# Side-chain edits to a minibinder against a parabasalid GMP-PDE delta subunit family protein

The target was a GMP-PDE delta subunit family protein from Parabasalia.

Target sequence: MSEYIQVNSDPQAQRILKGFKLISLTLKNSSNGKVAWTSKDWTDDVFSAVKDAHLPKEMLGYPAVGREIVFSTEEAIKEFRIQQDILVHGQNIEQWNYKFGFVIPGSENSWETIVEAAGEGNMLPAEYLSGNMYILTSFYAGNLFISRSVVRVFYE

Starting minibinder sequence: MGEFESRYDDPDAEFERLLREEGLRLNVYRIRYRIRTRNENEELFEEARREILESYPDAEVERLR

A model of the two together, with the target as the first chain:
């Protein structure tokens, strides 16, 4: 089991998790809207196993990347928020906290951020990142941690 | 990747340099929310939209049917 996999066994978190579905994570070239990678084929173990993503190497040159999360819930969630972390060789190099707020019961929601790449001269080679880069997406209701999706990135 | 394409003598040192100099900065340009909910939830949607815009005034918030 990966050290990054985490699901809260607290009964309150489990009640939320039971009706909560992470449907997809999608990465896009924001300049032209074309999908570079999507997790739409995830089915059964999104919170219990590390998922491998094989991304095209040219993504490292995109000036802007769109990151989209689609999720649904059966029950209302108050103070819903999403934390994304990017880890490279075990170091957290990027952390974002996004408030969603009240999630309407029975809703399906997409949330997308468009992120500009680092400036010139600040590049790491694909072979340094590939297999050593993780995208963590953590879900919270207020201060209550619910679960985390873990994607390991390979550049090909 | 062959040795002809290697641009880095010590990529661990380059990584540490970039972290120290904050060279891996990223900017968020835009946040988009799309919320699919039933028509009877129109008032709930407007309340949720208001809360999002309070936190992110420039966010795009769209209701899907």
């Amino acid at each position: 089991m990966s050290e990054y996999i985490q699901v809260n066994s607290d009964p309150q978190a489990q009640r939320i998790l039971k009706g909560f579905k992470l449907i997809s994570l999608t990465l896009k070239n924001s300049s032209n809207g074309k999908v570079a990678w999507t997790s739409k084929d995830w089915t059964d173990d999104v919170f219990s196993a590390v998922k491998d993503a094989h991304l095209p190497k040219e993504m490292l040159g995109y000036p802007a990347v769109g990151r989209e999360i689609v999720f649904s819930t059966e029950e209302a969630i108050k103070e819903f928020r999403i934390q994304q972390d990017i880890l490279v060789h075990g170091q957290n190099i990027e952390q974002w906290n996004y408030k969603f707020g009240f999630v309407i019961p029975g809703s399906e929601n997409s949330w997308e951020t468009i992120v500009e790449a680092a400036g010139e001269g600040n590049m790491l080679p694909a072979e340094y990142l590939s297999g050593n880069m993780y995208i963590l997406t953590s879900f919270y209701a207020g201060n209550l941690f619910i679960s985390r999706s873990v994607v390991r990135v390979f550049y090909e | 990747m062959g040795e002809f394409e290697s641009r880095y003598d010590d990529p661990d040192a380059e990584f540490e340099r970039l972290l120290r100099e904050e060279g891996l900065r990223l900017n968020v340009y835009r946040i988009r929310y799309r919320i699919r909910t039933r028509n009877e939830n129109e008032e709930l949607f407007e309340e949720a939209r208001r809360e999002i815009l309070e936190s992110y005034p420039d966010a795009e918030v769209e209701r899907l049917r």

All structures and binding outcomes described here were predicted by a model rather than measured.

## The binder's helices and loops

The edit Leu18→Ser, in helix 1 of the binder, left predicted affinity about the same, and the starting design remained the parent. Leu18 had only grazed target Leu124, and serine made no lasting contact. The pose shifted, and binder Phe15 lost its packing against target Val88, Ile93 and Leu124. The contacts did not explain why this carried no evident cost.

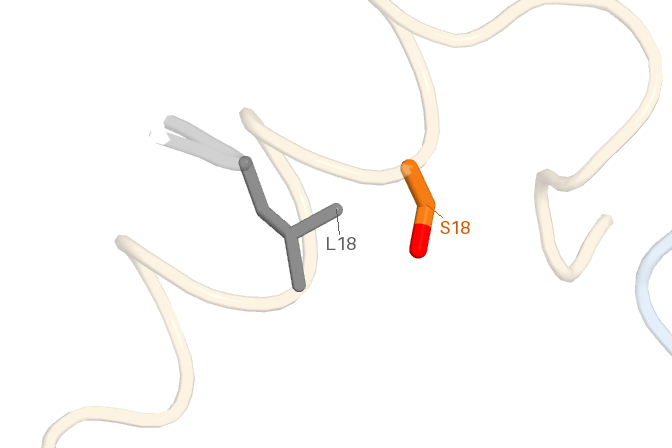
Leu18→Ser with the old binder laid onto the new pose, the old side chain gray and the new one orange; target residues, blue in close-ups, are too distant to appear. These views use one predicted model apiece and draw its polar contacts as dashes; some don't hold up in repeat predictions, and the text doesn't count them.

A mutant combining Met1→Arg, Leu18→Val, Phe45→Leu and Tyr56→Glu was disfavored by the calculation. It could not be placed reliably on the target. Of the replaced residues, the loop residue Tyr56 had been the most engaged, lying against target Lys99 and hydrogen bonding to its backbone. Loss of this ring was a plausible cause, although the edit was not tested alone.

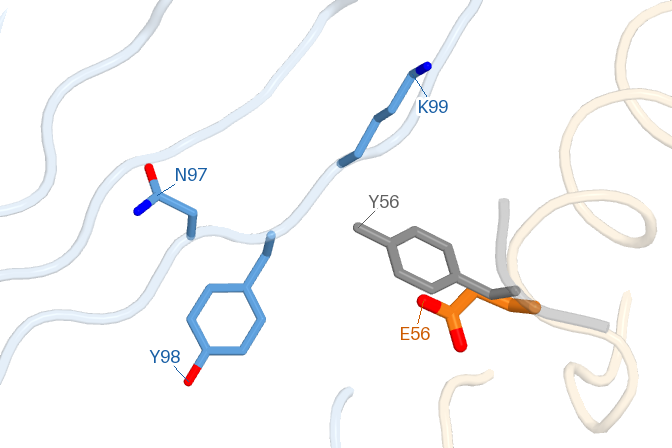
Tyr56→Glu beside target Asn97, Tyr98 and Lys99.

With Gly2→Ile, Tyr8→Phe, Leu44→Tyr and Ser55→Gln, predicted affinity decreased, and the binding geometry was uncertain. In the parent, positions 2 and 8 had no persistent target contact and Ser55 only brushed target Lys99, whereas Leu44 in helix 2 rested on target Phe102 and Ile104. The larger tyrosine may have fitted poorly there, but its effect could not be separated from the others.

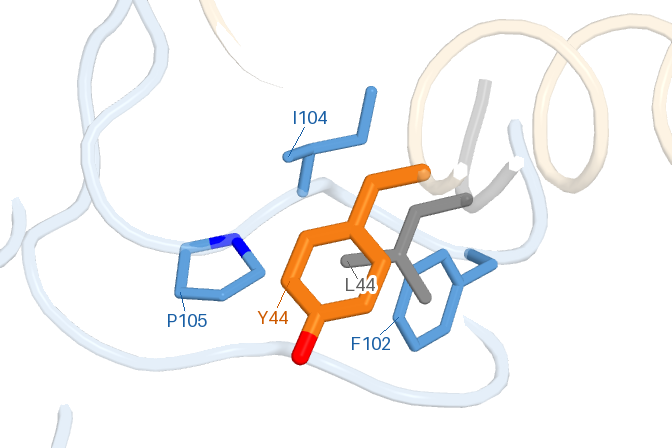
Leu44→Tyr with target Phe102, Ile104 and Pro105.

## Strand 1 and the contacts on either side

Arg30→Glu, in strand 1, increased predicted affinity, and this mutant became the parent. The arginine had made only glancing contact with target Thr113 and Ile114, while the glutamate lay against target Tyr98. Elsewhere, binder Leu26 gained packing on target Ile93, and binder Ala48 on target Ile104. The shorter, acidic side chain may have let the binder settle more closely along the target.

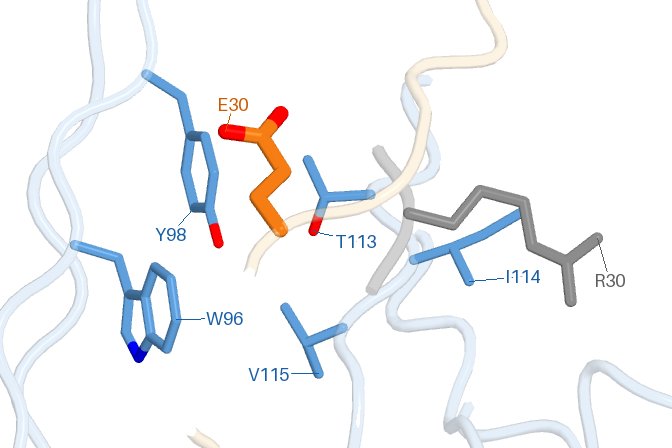
Arg30→Glu with target Trp96, Tyr98, Thr113 and Ile114, the old binder laid onto the new pose.

Further along the strand, Thr37→Asn was strongly disfavored by the calculation. Threonine had packed against target Asn109 and hydrogen bonded to it; asparagine instead met target Ile104 in a shifted pose. New contacts formed, including one between binder Val28 and target Trp96, but binder Phe15 left target His89 and Gln91, and binder Leu19 left target Leu124. Threonine's β-branched shape, which suits strands and which asparagine lacks, may have helped hold the original arrangement.

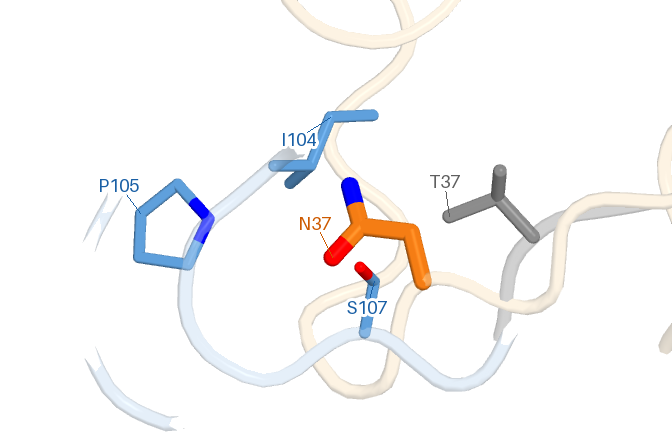
Thr37→Asn near target Ile104, Pro105 and Ser107, the old binder laid onto the new pose.

Leu24→Asp, Glu30→Arg, Tyr33→Gln and Glu51→Gln together produced a large decrease in predicted affinity, with no dependable pose. The mutant put a charge where binder Leu24 had packed on target Asn122, Met123 and Leu124, and it reversed the favored edit at position 30. It also removed the Tyr33 ring from target Tyr98, Trp111 and Thr113, and neutralized Glu51, which had hydrogen bonded to the backbone of target Phe102. Any of these changes could have contributed.

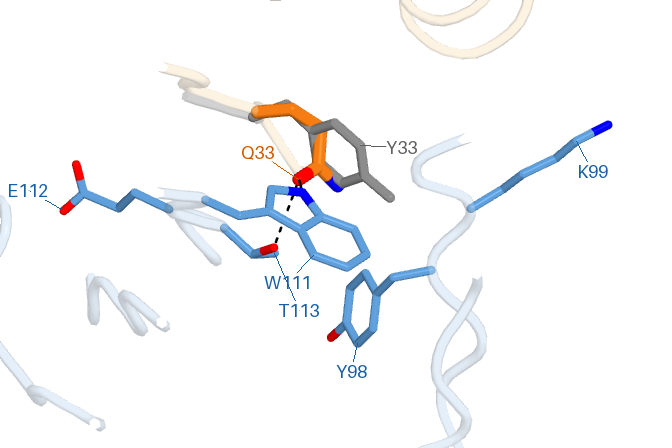
Tyr33→Gln with target Tyr98, Lys99, Trp111 and Thr113.

When Phe15→Ala was made in helix 1, predicted affinity decreased sharply. The phenyl ring had covered a largely nonpolar patch formed by target Val88, His89, Gln91, Ile93, Leu124 and Tyr128, of which alanine reached only Tyr128. The pose shifted, breaking the backbone hydrogen bonds from binder Arg25 to target Leu124 and from binder Leu26 to target Ala118. A methyl group was apparently too small to fill this site and keep the nearby loop seated.

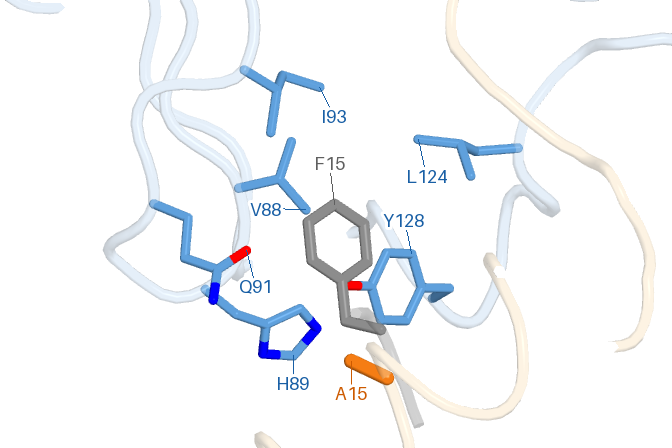
Phe15→Ala among target Val88, His89, Gln91, Ile93, Leu124 and Tyr128.

The mutant carrying Asp12→Tyr, Arg25→Lys, Ala48→Phe and Tyr56→Arg was heavily disfavored by the calculation. In its altered pose, Tyr12 reached target Tyr128 and Phe48 met target Phe100 and Phe102. However, position 25 exchanged its backbone hydrogen bonds with target Asn122 and Leu124 for packing on Ile93, and Arg56 lost the tyrosine's hold on target Lys99. Binder Phe15 also left part of its patch. The new aromatic contacts seemed insufficient to offset these losses.

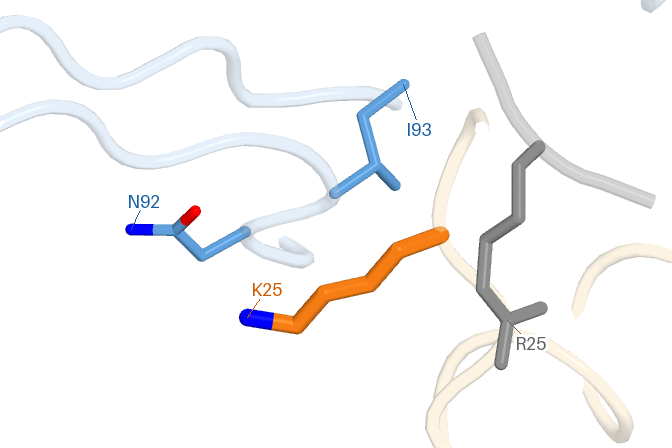
Arg25→Lys beside target Asn92 and Ile93, the old binder laid onto the new pose.

Thr37→Ile was favored by the calculation and joined Glu30 in the parent. Isoleucine gave up the hydrogen bond to target Asn109 and packed against target Phe100. Binder Arg38 gained contact with target Glu108, although binder Phe15 lost target Gln91 and Tyr128. Taken with the asparagine mutant, this suggested that position 37 suited a β-branched residue, preferably a nonpolar one able to cover the target's aromatic ring.

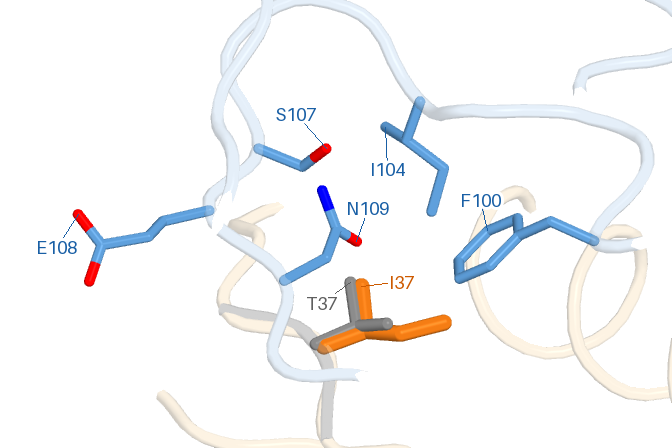
Thr37→Ile with target Phe100, Ile104, Glu108 and Asn109.

Combining Leu26→Arg, Val28→Leu, Ile35→Phe and Leu64→Ala decreased predicted affinity greatly. Binder Leu26 had nestled against target Ile86 and Met133, whereas arginine formed a salt bridge with target Glu94. Position 28 lost its backbone pairing with target Glu116, as did binder Arg25 with target Leu124. Phe35 kept the isoleucine's partners, and position 64 had no steady contact either way. The damage therefore probably arose around positions 26 and 28, where a charge pair appeared to be a poor substitute for nonpolar packing and backbone bonds.

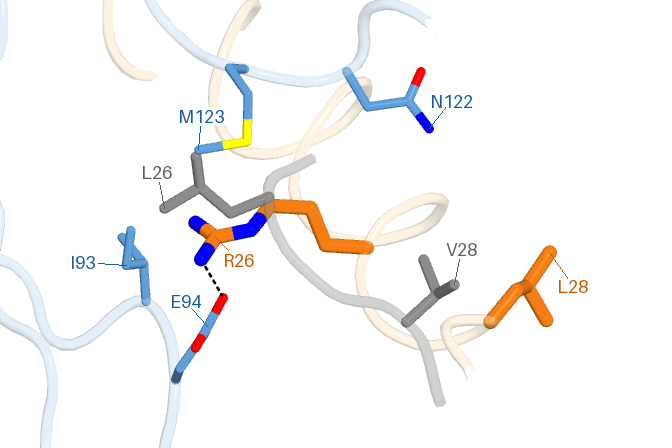
Leu26→Arg and Val28→Leu with target Ile93, Glu94, Asn122 and Met123, the old binder laid onto the new pose.

Ile35→Asn, also in strand 1, was disfavored by the calculation. Isoleucine had lain against target Phe100 and Trp111, but asparagine retained only Trp111. Gains elsewhere, including a hydrogen bond from binder Glu30 to target Tyr98, did not compensate. A polar amide was presumably a poor match for this aromatic surface.

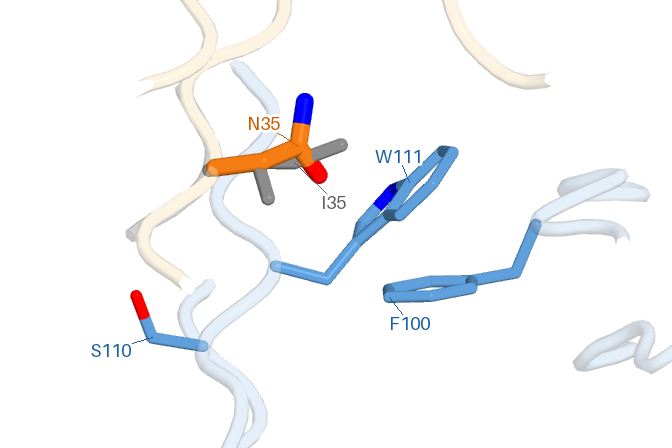
Ile35→Asn with target Phe100, Ser110 and Trp111.

## The helical faces

After Phe15→Met, predicted affinity was essentially unchanged, and the parent was kept. Methionine retained target Val88 and Ile93, exchanged His89 and Leu124 for Gln91 and Tyr128, and hydrogen bonded through its backbone to Tyr128. Binder Pro11 and Leu18 picked up the vacated His89 and Leu124, respectively. Set against alanine, this result implied that position 15 needed nonpolar bulk but not necessarily a ring.

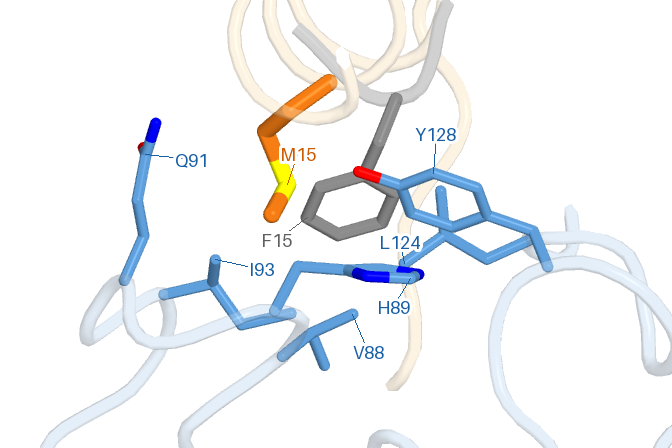
Phe15→Met among target Val88, His89, Gln91, Ile93, Leu124 and Tyr128.

In helix 2, Leu44→Glu was neither favored nor disfavored by the calculation and was not carried forward. Glutamate kept the contact with target Ile104 but lost Phe102, while binder Glu51 gained packing on target Gly101. The methylene groups of glutamate may have supplied enough of the leucine's nonpolar surface.

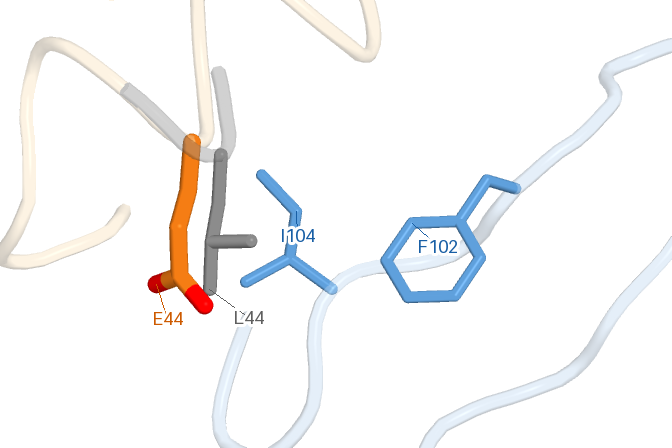
Leu44→Glu beside target Phe102 and Ile104.

## Helix 1, the connecting loop and strand 1

For the mutant with Arg7→Ile, Asn27→Leu, Tyr33→Val and Ile52→Phe, predicted affinity decreased. Leu27 added packing on target Trp96 and Ala117 but lacked the asparagine's side-chain hydrogen bond to target Glu94. Valine scarcely reached the target where Tyr33 had covered target Tyr98, Trp111 and Thr113. Phe52 added contact with target Trp111, and position 7 lost only marginal contacts. The missing hydrogen bond and the smaller residue at position 33 were the likeliest causes, though neither was isolated.

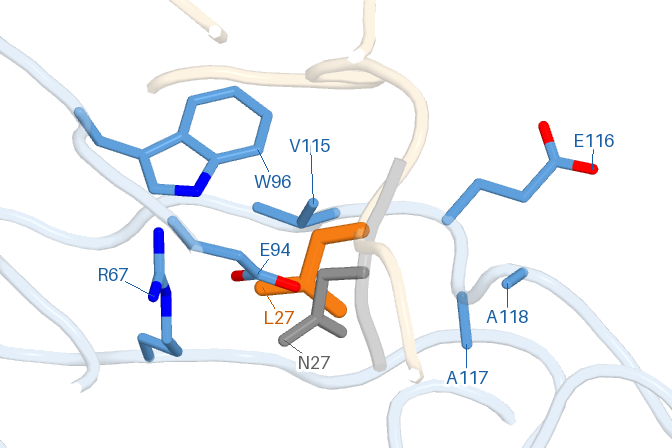
Asn27→Leu with target Glu94, Trp96, Val115 and Ala117.

Leu18→Val, Leu24→Phe, Tyr33→Met and Glu47→Asp together made no appreciable difference to predicted affinity, so the parent stood. Phe24 lost target Met123 but reached Ile93 and Leu129, and Met33 preserved packing on target Tyr98 and Trp111. Position 18 moved from target Pro125 and Tyr128 to Leu124, while the shorter Asp47 lost target Phe102. Gains and losses may have balanced, with large nonpolar residues apparently tolerated at positions 24 and 33.

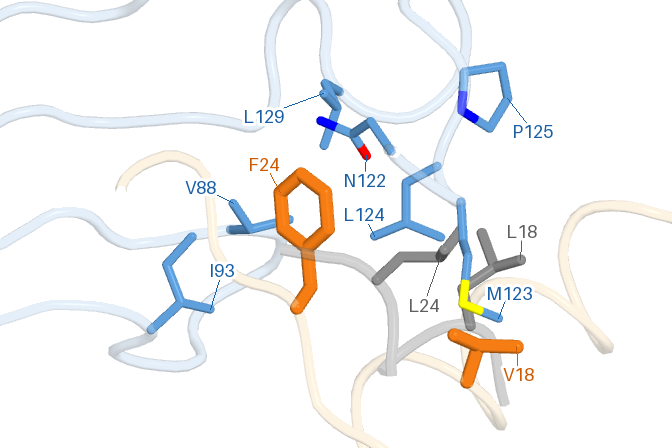
Leu24→Phe and Leu18→Val with target Ile93, Asn122, Leu124, Pro125 and Leu129.

With Phe15→Leu, Tyr29→Glu, Ile31→Leu and Glu46→Arg, predicted affinity increased, and all four edits were kept. Much like methionine, Leu15 packed on target Val88, Gln91 and Tyr128 and made a backbone hydrogen bond to Tyr128, giving up His89, Ile93 and Leu124. Leu31 added target Val115 to its contacts with Ile114 and Glu116. Glu29 preserved backbone pairing with target Glu116 but brought a like charge close to it, and position 46 remained out of contact. Repacking at positions 15 and 31 offered a plausible explanation, but no single edit could be credited.

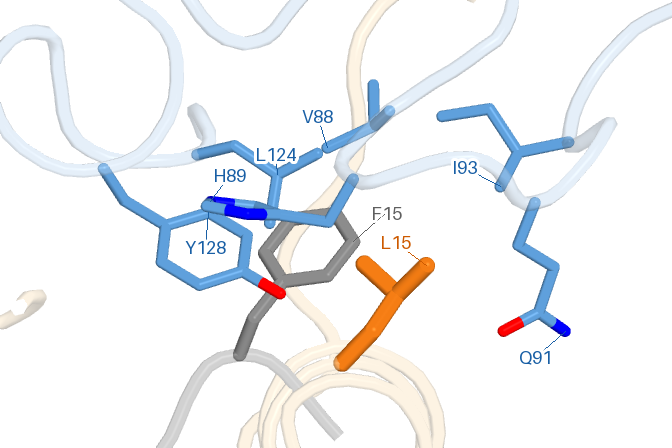
Phe15→Leu among target Val88, His89, Gln91, Ile93, Leu124 and Tyr128.

## The interface as a whole

The best design carried Phe15→Leu, Tyr29→Glu, Arg30→Glu, Ile31→Leu, Thr37→Ile and Glu46→Arg. It was strongly favored by the calculation over the starting design, and its interface was modelled with confidence.

Final minibinder sequence: MGEFESRYDDPDAELERLLREEGLRLNVEELRYRIRIRNENEELFREARREILESYPDAEVERLR

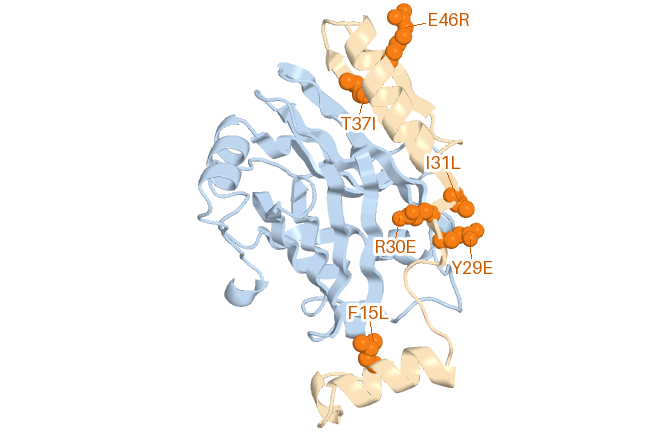
The whole final complex, with the target pale blue, the binder pale orange and the side chains that differ from the start as orange spheres.

The predictions favored a binder whose strand 1 paired, backbone to backbone, with the target from Glu108 to Glu116, while the preceding loop bonded to target Ala118, Asn122 and Leu124. Along that strand, single edits supported glutamate over arginine at position 30, beside target Tyr98, and isoleucine at positions 35 and 37, against target Phe100. In helix 1, position 15 called for a substantial nonpolar side chain, such as leucine, methionine or phenylalanine, on the patch around target Val88.

Evidence from combined edits was less direct. It pointed to large nonpolar residues at binder positions 24 and 26, a hydrogen-bonding asparagine at 27 facing target Glu94, tyrosine or methionine at 33 over target Tyr98 and Trp111, and tyrosine at 56 against target Lys99. Binder positions 18 and 44 were more permissive, accepting serine and glutamate, respectively, as single edits.

The calculation disfavored alanine at binder position 15 and asparagine at 35 or 37, as well as the combinations that placed a charge at 24, 26 or 56 or reduced Tyr33 to valine or glutamine. Overall, the predictions favored keeping the backbone pairing intact and the target's nonpolar patches covered over adding aromatic contacts or salt bridges at their expense.